# Tuning an antibody against a DksA/TraR zinc finger protein

The target is a DksA/TraR C4-type zinc finger domain-containing protein from candidate-phyla bacteria. The site addressed by this antibody Fv spans helical surfaces and a long neighbouring loop.

Target sequence: MNTKQYQQALEDEQHIVVAELRTLGVENPENPGDWITTSSGVNEADENVVADRTEDWAARRATLALLETRYKNIIRALNKIEAGTYGTCEICNNAIETARLDANPAARTCKTHLEAEGELEN

Starting antibody: VH: EVKLEESGGGLVQPGGSMKLSCAASGFTFKFYEMDWVRQSPEKGLEWVAEISAKYRSYATNYAESVKGRFTISRDDSRSVVYLQMNNLKPEDTGIYYCTGYYFYYWGQGTTLTVSS VL: DIVLTQSPASLAVSLGQRATISCRASESVSANGINRMNWFQQKAGQPPKFLIYAASLLLSGVPARFSGSGSGTDFSLIIHPVEEDDTAVYFCQQSFQKPITFGGGTKLEIK

This is the structural model for those sequences.
């Protein structure tokens, strides 16, 4: 399999995903790919302000979690390209469909195991 | 164990040139920005230069005090970052640290002395 | 450039007491609820060692007697109780905007 086009697509997306992660939090320097957001400026004197900031913080944490998963999958795929193992389903070991890799170069599973992909460890 | 090992420092006259090297091991070098930071008694810790990873097209940035004189580069296949320093001035004297992984890892430093 | 001003320049503290080191930024280093201020420890003859990121988050292996706080322009590193091993120079560092900058350092000595 020629992986050059997939490597370039993964690197392009890595750039976008890292830029978004940096607006939302900080990377834990001891655990690459583990991003943390913190809240500051919470005003304890006003429950409506505290509630609004809590809801905004929760939405930001949810977005961060999705981007962290995407980041880790991108890095995993790039490592598989270097190791020569790219394009194999992590559940059944069959080849991942070319159409699926064309649409999502960081796919971890074939179409048969699409729903199980979210249960894989990061 | 992560290691960053600088080399290439020494004594050089004003206007001279020197090239520093930093060999990295123990982490996936190719995914991370690398930086040079120098330290002197007069100026303390001073960030000098950065070079990004391939996914950011190896973009570079320099402190204003060294712009046009210093060039940072990297070789991902050898896990080495370089600092080419030209037209050196006495103000460039100090300990030069290679640092990576967003300043989590530091080498032991290599000393540059620019003096006549 | 964001100038970081540390105070005091040097500090002598008895064993078991509290050391407080301040870092003031010339502009806010906080946005989106994130404080991009870090703290480093440098012992004689060694490179800087990363202690605290995001103003208050300790790296593993850093003793719990170290703590960080602050937001915006005003930040503190607190060591309590101070031990002999804490003799070092402490630097703050902002990663909010380029160029990244360091504070001038605070030398902590144990009486």

All structures and shifts in binding described here come from computation, not experiment. Numbering runs sequentially along each chain. Each mutant is built on and compared with the template, meaning the best design so far.

## 1. Heavy-chain positions 30, 56 and 101

What happens on changing heavy-chain lysine 30 to arginine, arginine 56 to serine and tyrosine 101 to leucine? Predicted affinity rises, and this mutant becomes the template.

Arg30 trades a salt bridge with target Glu82 for a hydrogen bond to Asn79. Ser56 hydrogen-bonds to target His15 and removes a positive charge near target Arg22, plausibly easing repulsion. Leu101 keeps contact with target Pro32 but loses Pro29. No single replacement can take the credit.

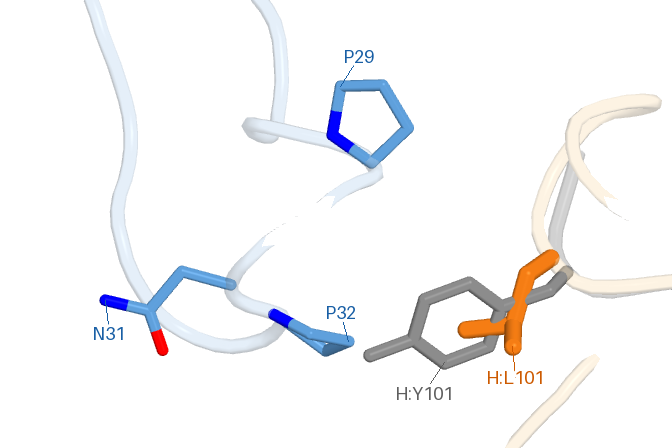
Heavy-chain tyrosine 101 (gray) to leucine (orange), beside target Pro29, Asn31 and Pro32 (blue). Each close-up shows one of several predicted models, with close polar atoms joined by dashes; the text counts only contacts that most of the models share.

## 2. Heavy-chain position 55, light-chain position 35

What about heavy-chain tyrosine 55 to glutamine with light-chain asparagine 35 to glycine? The mutant badly underperforms in silico.

It cannot be placed reliably, so its contacts are unknown. In the template, Tyr55 lies against target Glu11, Gln14, His15 and Val18, while Asn35 only grazes target Ser40. Losing the broad ring may be the greater cost.

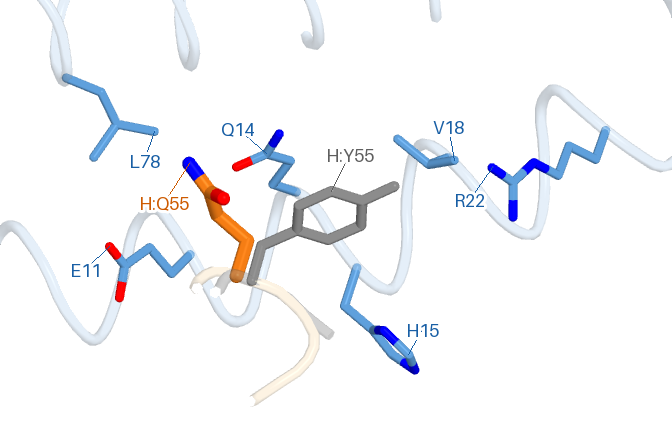
Heavy-chain tyrosine 55 to glutamine, overlaid on the template's pose near target Glu11, Gln14, His15 and Val18.

## 3. Light-chain position 100

Does changing light-chain isoleucine 100 to proline matter? Predicted affinity hardly moves, and the template stays.

Neither residue touches the target consistently. Elsewhere, heavy-chain Tyr104 loses its hydrogen bond to target Glu30, apparently at little cost.

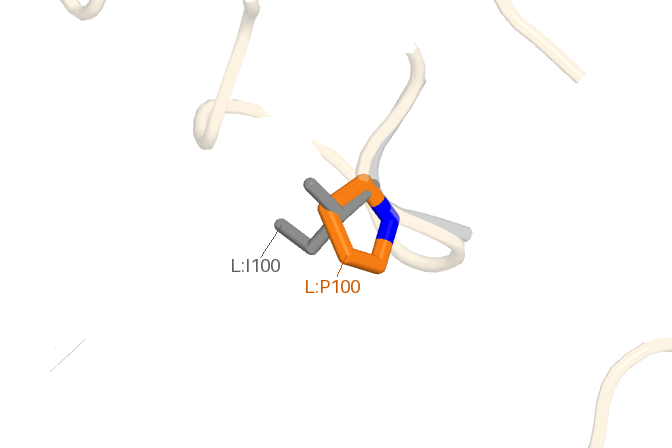
Light-chain isoleucine 100 to proline, with no target residue near enough to draw.

## 4. Heavy-chain positions 55 and 102, light-chain position 33

How do heavy-chain tyrosine 55 to arginine and tyrosine 102 to glycine fare alongside light-chain glycine 33 to valine? Predicted affinity falls steeply.

No dependable pose emerges. Gone are Tyr55's ring and the Tyr102 side chain, which hydrogen-bonds to target Arg22 and Glu27. Valine might also crowd the spot where Gly33's backbone bonds to target Thr38.

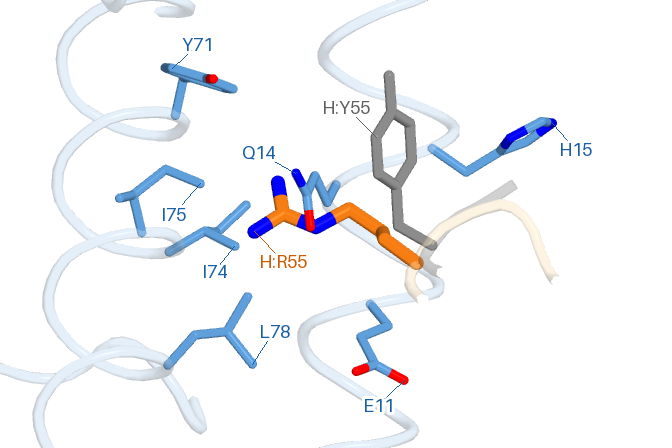
Heavy-chain tyrosine 55 to arginine, overlaid on the template's pose near target Glu11, Gln14 and His15.

## 5. Heavy-chain positions 32 and 104, light-chain position 32

What follows from heavy-chain tyrosine 32 to phenylalanine and tyrosine 104 to histidine, plus light-chain asparagine 32 to aspartate? This mutant underperforms in silico by a wide margin.

Phe32 still meets target Pro32, but His104 keeps only target Pro29, losing Glu30. Asp32 retains a backbone hydrogen bond to target Arg60 while dropping the bond to Thr23's backbone. These modest losses may add up.

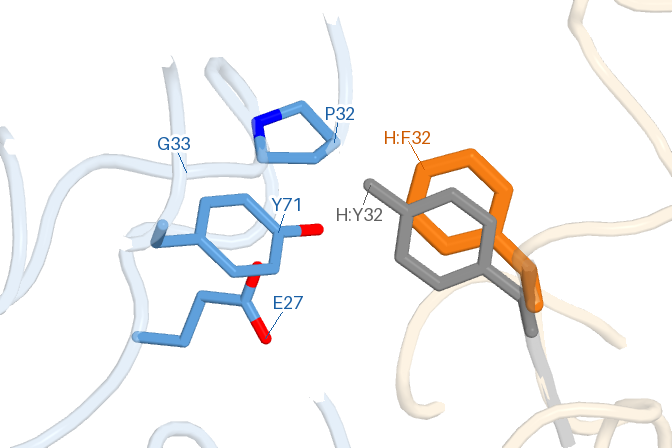
Heavy-chain tyrosine 32 to phenylalanine, with target Glu27, Pro32 and Tyr71.

## 6. Heavy-chain position 55

What does heavy-chain tyrosine 55 to tryptophan do alone? Predicted affinity falls.

Tryptophan covers the same helical patch, and light-chain Phe50 gains contact with target Pro29. However, heavy-chain Ser56 and Tyr104 lose hydrogen bonds to target His15 and Glu30 respectively, and light-chain Leu59 leaves Glu30. The larger ring may unsettle the wider fit.

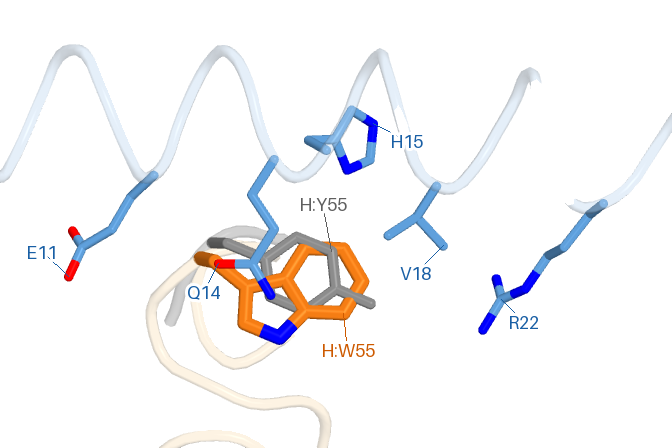
Heavy-chain tyrosine 55 to tryptophan, with target Glu11, Gln14, His15 and Val18.

## 7. Light-chain positions 59 and 95

How about light-chain leucine 59 to methionine with serine 95 to threonine? The mutant outperforms the template in silico, and both replacements carry forward.

Like leucine, flexible Met59 rests on target Pro29 and Glu30, while position 95 still makes no lasting contact. Heavy-chain Tyr32 gains contact with target Glu27, but heavy-chain Tyr104 loses Glu30 and light-chain Arg36 nears the like-charged target Arg22. These mixed changes do not clearly explain the gain.

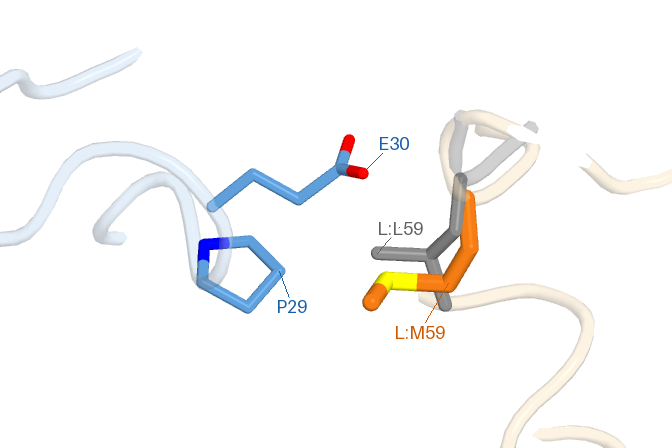
Light-chain leucine 59 to methionine, with target Pro29 and Glu30.

## 8. Heavy-chain positions 28, 31 and 55

What comes of heavy-chain threonine 28 to isoleucine, phenylalanine 31 to lysine and tyrosine 55 to tryptophan? Predicted affinity falls sharply.

The mutant's placement is uncertain. In the template, Thr28 only brushes target Asn79, whereas Phe31 sits against target Ile75, Leu78 and Asn79. A charge probably suits that largely hydrophobic patch poorly, and Trp55 has already underperformed alone.

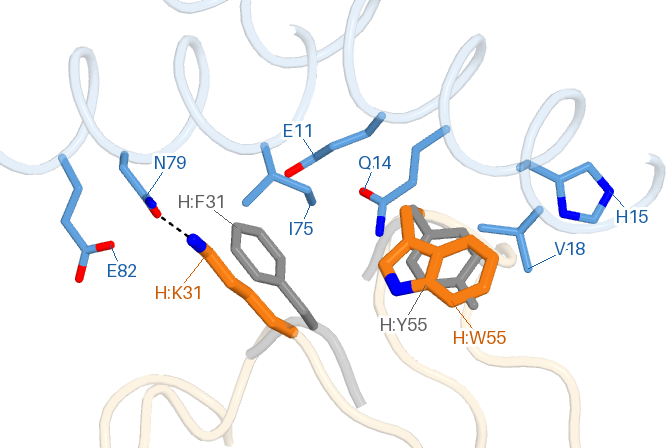
Heavy-chain tyrosine 55 to tryptophan and phenylalanine 31 to lysine, with target His15, Val18, Ile75 and Asn79.

## 9. Heavy-chain position 31

And heavy-chain phenylalanine 31 to arginine by itself? It underperforms in silico.

Arg31 touches target Ile75 and hydrogen-bonds to Asn79, but loses Leu78. Nearby, heavy-chain Arg30 swaps its Asn79 bond for a salt bridge with target Glu82, and heavy-chain Tyr32 loses its bond to target Glu27. The new polar contacts seem not to repay the lost hydrophobic packing.

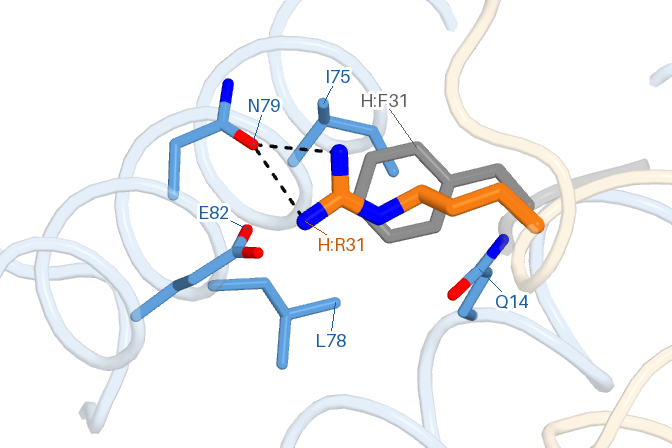
Heavy-chain phenylalanine 31 to arginine, with target Ile75, Leu78 and Asn79.

## 10. Heavy-chain position 30

What is the effect of reverting heavy-chain arginine 30 to lysine? Predicted affinity holds about level, and the template keeps arginine.

A salt bridge to target Glu82 replaces packing there and the hydrogen bond to target Asn79. Either long, positive side chain appears to serve.

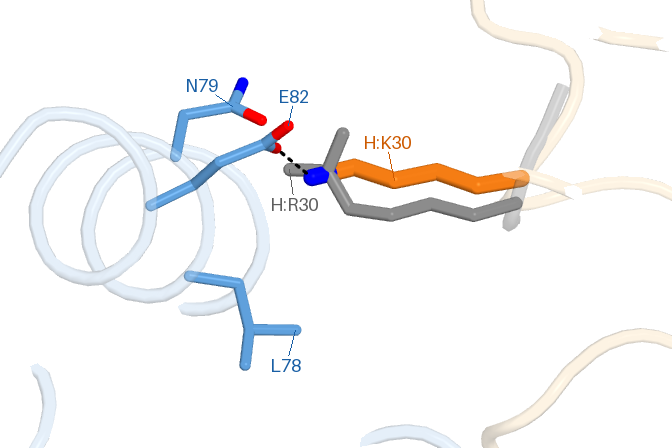
Heavy-chain arginine 30 to lysine, with target Leu78, Asn79 and Glu82.

## 11. Heavy-chain position 56

Where does heavy-chain serine 56 to isoleucine lead? The mutant roughly ties in silico, so serine stays.

Ser56 only skims target His15 in this template, while isoleucine packs against it. Closer contact need not bring a predicted gain.

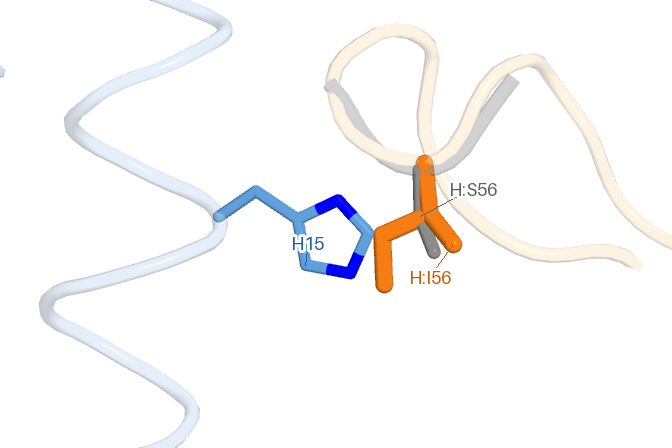
Heavy-chain serine 56 to isoleucine, with target His15.

## 12. Heavy-chain position 31, light-chain position 60

What results from heavy-chain phenylalanine 31 to glycine with light-chain serine 60 to tyrosine? There is a large fall in predicted affinity.

Glycine has no side chain to cover target Ile75, Leu78 and Asn79, and the pose shifts. Tyr60 keeps the backbone hydrogen bond to target Glu30 and adds packing there, so the missing Phe31 ring is the likelier cause.

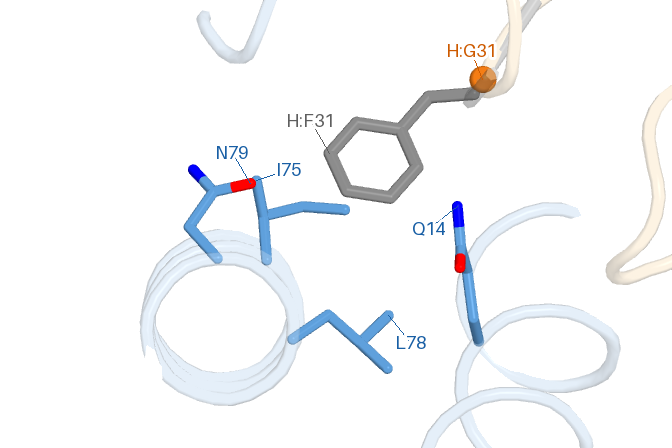
Heavy-chain phenylalanine 31 to glycine, with target Ile75, Leu78 and Asn79.

## 13. Heavy-chain positions 31 and 104, light-chain position 36

How do heavy-chain phenylalanine 31 to valine and tyrosine 104 to tryptophan combine with light-chain arginine 36 to phenylalanine? Together they greatly underperform in silico.

No trustworthy pose is found. Valine is hydrophobic but may be too short for Phe31's patch. The other replacements endanger hydrogen bonds to the target's backbone, from Tyr104 to Glu27 and from Arg36 to Arg22.

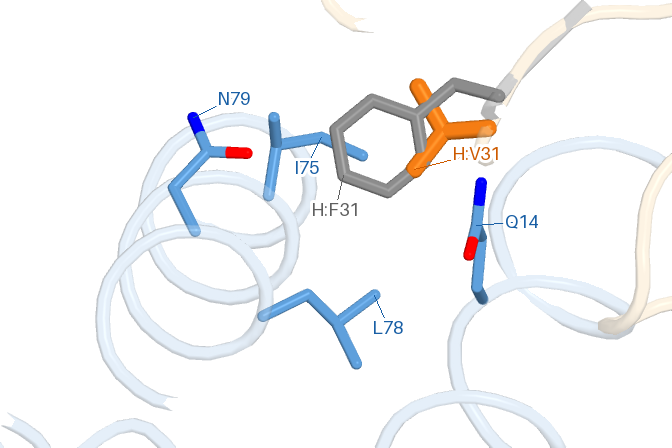
Heavy-chain phenylalanine 31 to valine, with target Ile75, Leu78 and Asn79.

## 14. Heavy-chain positions 54 and 55

What about heavy-chain lysine 54 to arginine with tyrosine 55 to lysine? Predicted affinity falls far below the template's.

The pose is again unresolved. The template's Lys54 forms a salt bridge with target Glu11, which Tyr55 also touches. Extra positive charge near that glutamate seems no substitute for the ring.

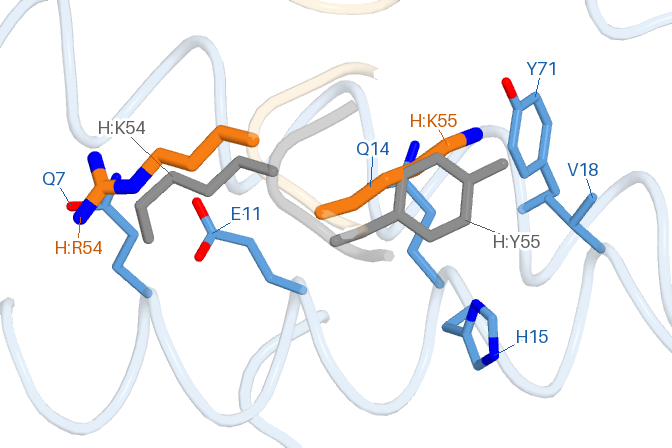
Heavy-chain lysine 54 to arginine and tyrosine 55 to lysine, with target Glu11, Gln14, His15 and Val18.

## 15. Heavy-chain position 32, light-chain positions 57 and 60

What happens with heavy-chain tyrosine 32 to valine, plus light-chain leucine 57 to phenylalanine and serine 60 to alanine? In silico, the mutant underperforms severely.

Val32 loses tyrosine's packing and hydrogen bond with target Glu27. Phe57 sits more firmly on target Ile36 and Thr38, and Ala60 preserves the backbone bond to target Glu30. Suspicion therefore falls on Val32, though its effect is not isolated.

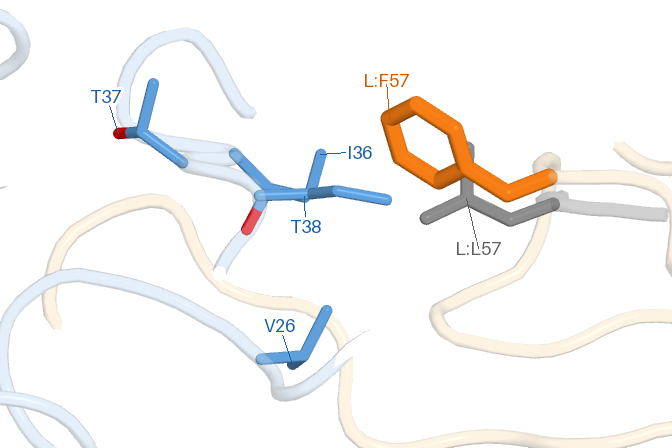
Light-chain leucine 57 to phenylalanine, with target Val26, Ile36 and Thr38.

## 16. Heavy-chain positions 32 and 55

How does heavy-chain tyrosine 32 to phenylalanine fare with tyrosine 55 to asparagine? Predicted affinity falls a long way.

Lacking the hydroxyl, Phe32 leaves target Glu27 and rests on target Pro32. The shorter Asn55 reaches target Glu11 and Gln14 but no longer His15 or Val18. Both losses may contribute.

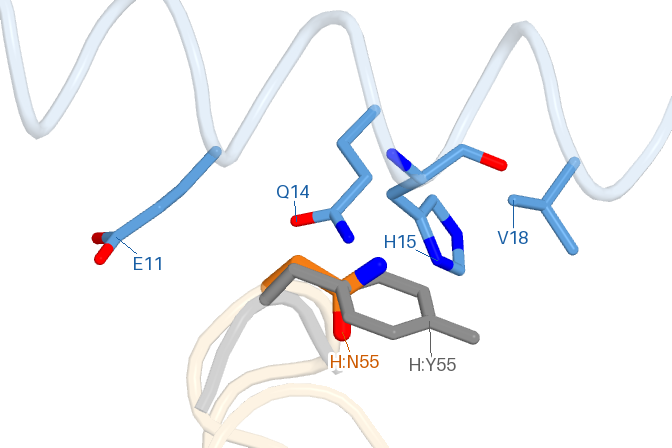
Heavy-chain tyrosine 55 to asparagine, with target Glu11, Gln14, His15 and Val18.

## 17. Heavy-chain position 28

What does heavy-chain threonine 28 to proline do? The mutant outperforms in silico and becomes the template.

Thr28 grazes target Asn79, whereas Pro28 grazes target Pro32, against which heavy-chain Tyr32 now also packs. Proline restricts the backbone and may hold this antibody loop in a favorable shape.

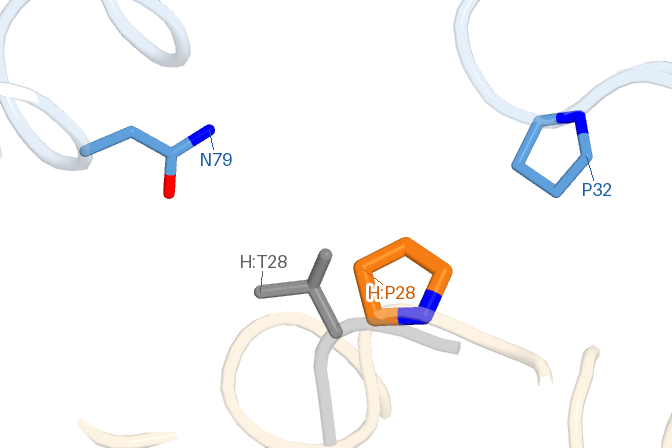
Heavy-chain threonine 28 to proline, with target Pro32 and Asn79.

## What this target wants from a binder

Mutant 17 is the best overall, with predicted affinity far above the start. It carries heavy-chain Pro28, Arg30, Ser56 and Leu101, and light-chain Met59 and Thr95.

Final antibody: VH: EVKLEESGGGLVQPGGSMKLSCAASGFPFRFYEMDWVRQSPEKGLEWVAEISAKYSSYATNYAESVKGRFTISRDDSRSVVYLQMNNLKPEDTGIYYCTGLYFYYWGQGTTLTVSS VL: DIVLTQSPASLAVSLGQRATISCRASESVSANGINRMNWFQQKAGQPPKFLIYAASLLMSGVPARFSGSGSGTDFSLIIHPVEEDDTAVYFCQQTFQKPITFGGGTKLEIK

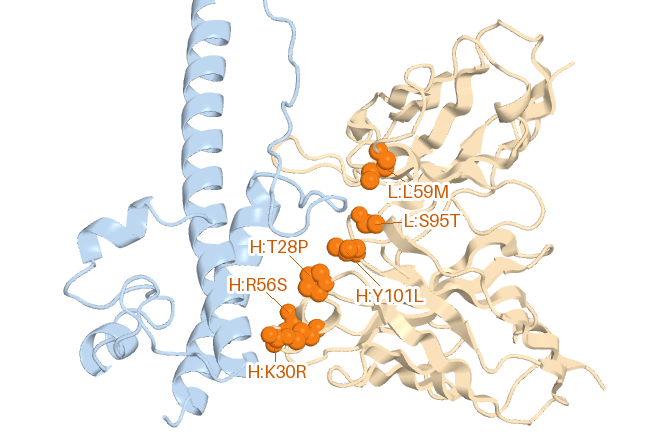
The final complex, with the target pale blue, the antibody pale orange and side chains that differ from the start as orange spheres.

The predictions favor heavy-chain aromatics: Phe31 on target Ile75 and Leu78, and Tyr55 along the target helix from Glu11 to Val18. Single replacements support both. Combined mutants suggest also keeping heavy-chain Tyr32 and Tyr102, which hydrogen-bond to target Glu27.

Around these, the modelled interface uses positive side chains at heavy-chain positions 30 and 54, facing target Glu82 and Glu11, and accepts serine or isoleucine at 56. Proline is favored at heavy-chain position 28. Light-chain Ile34, Tyr53 and Met59 supply hydrophobic surface along the target's loop, while light-chain Asn32, Gly33 and Ser60 bond through their backbones.

The predictions argue against charged or small residues at heavy-chain position 31, and against exchanging heavy-chain Tyr55 for a bulkier ring or a nonaromatic polar or charged side chain.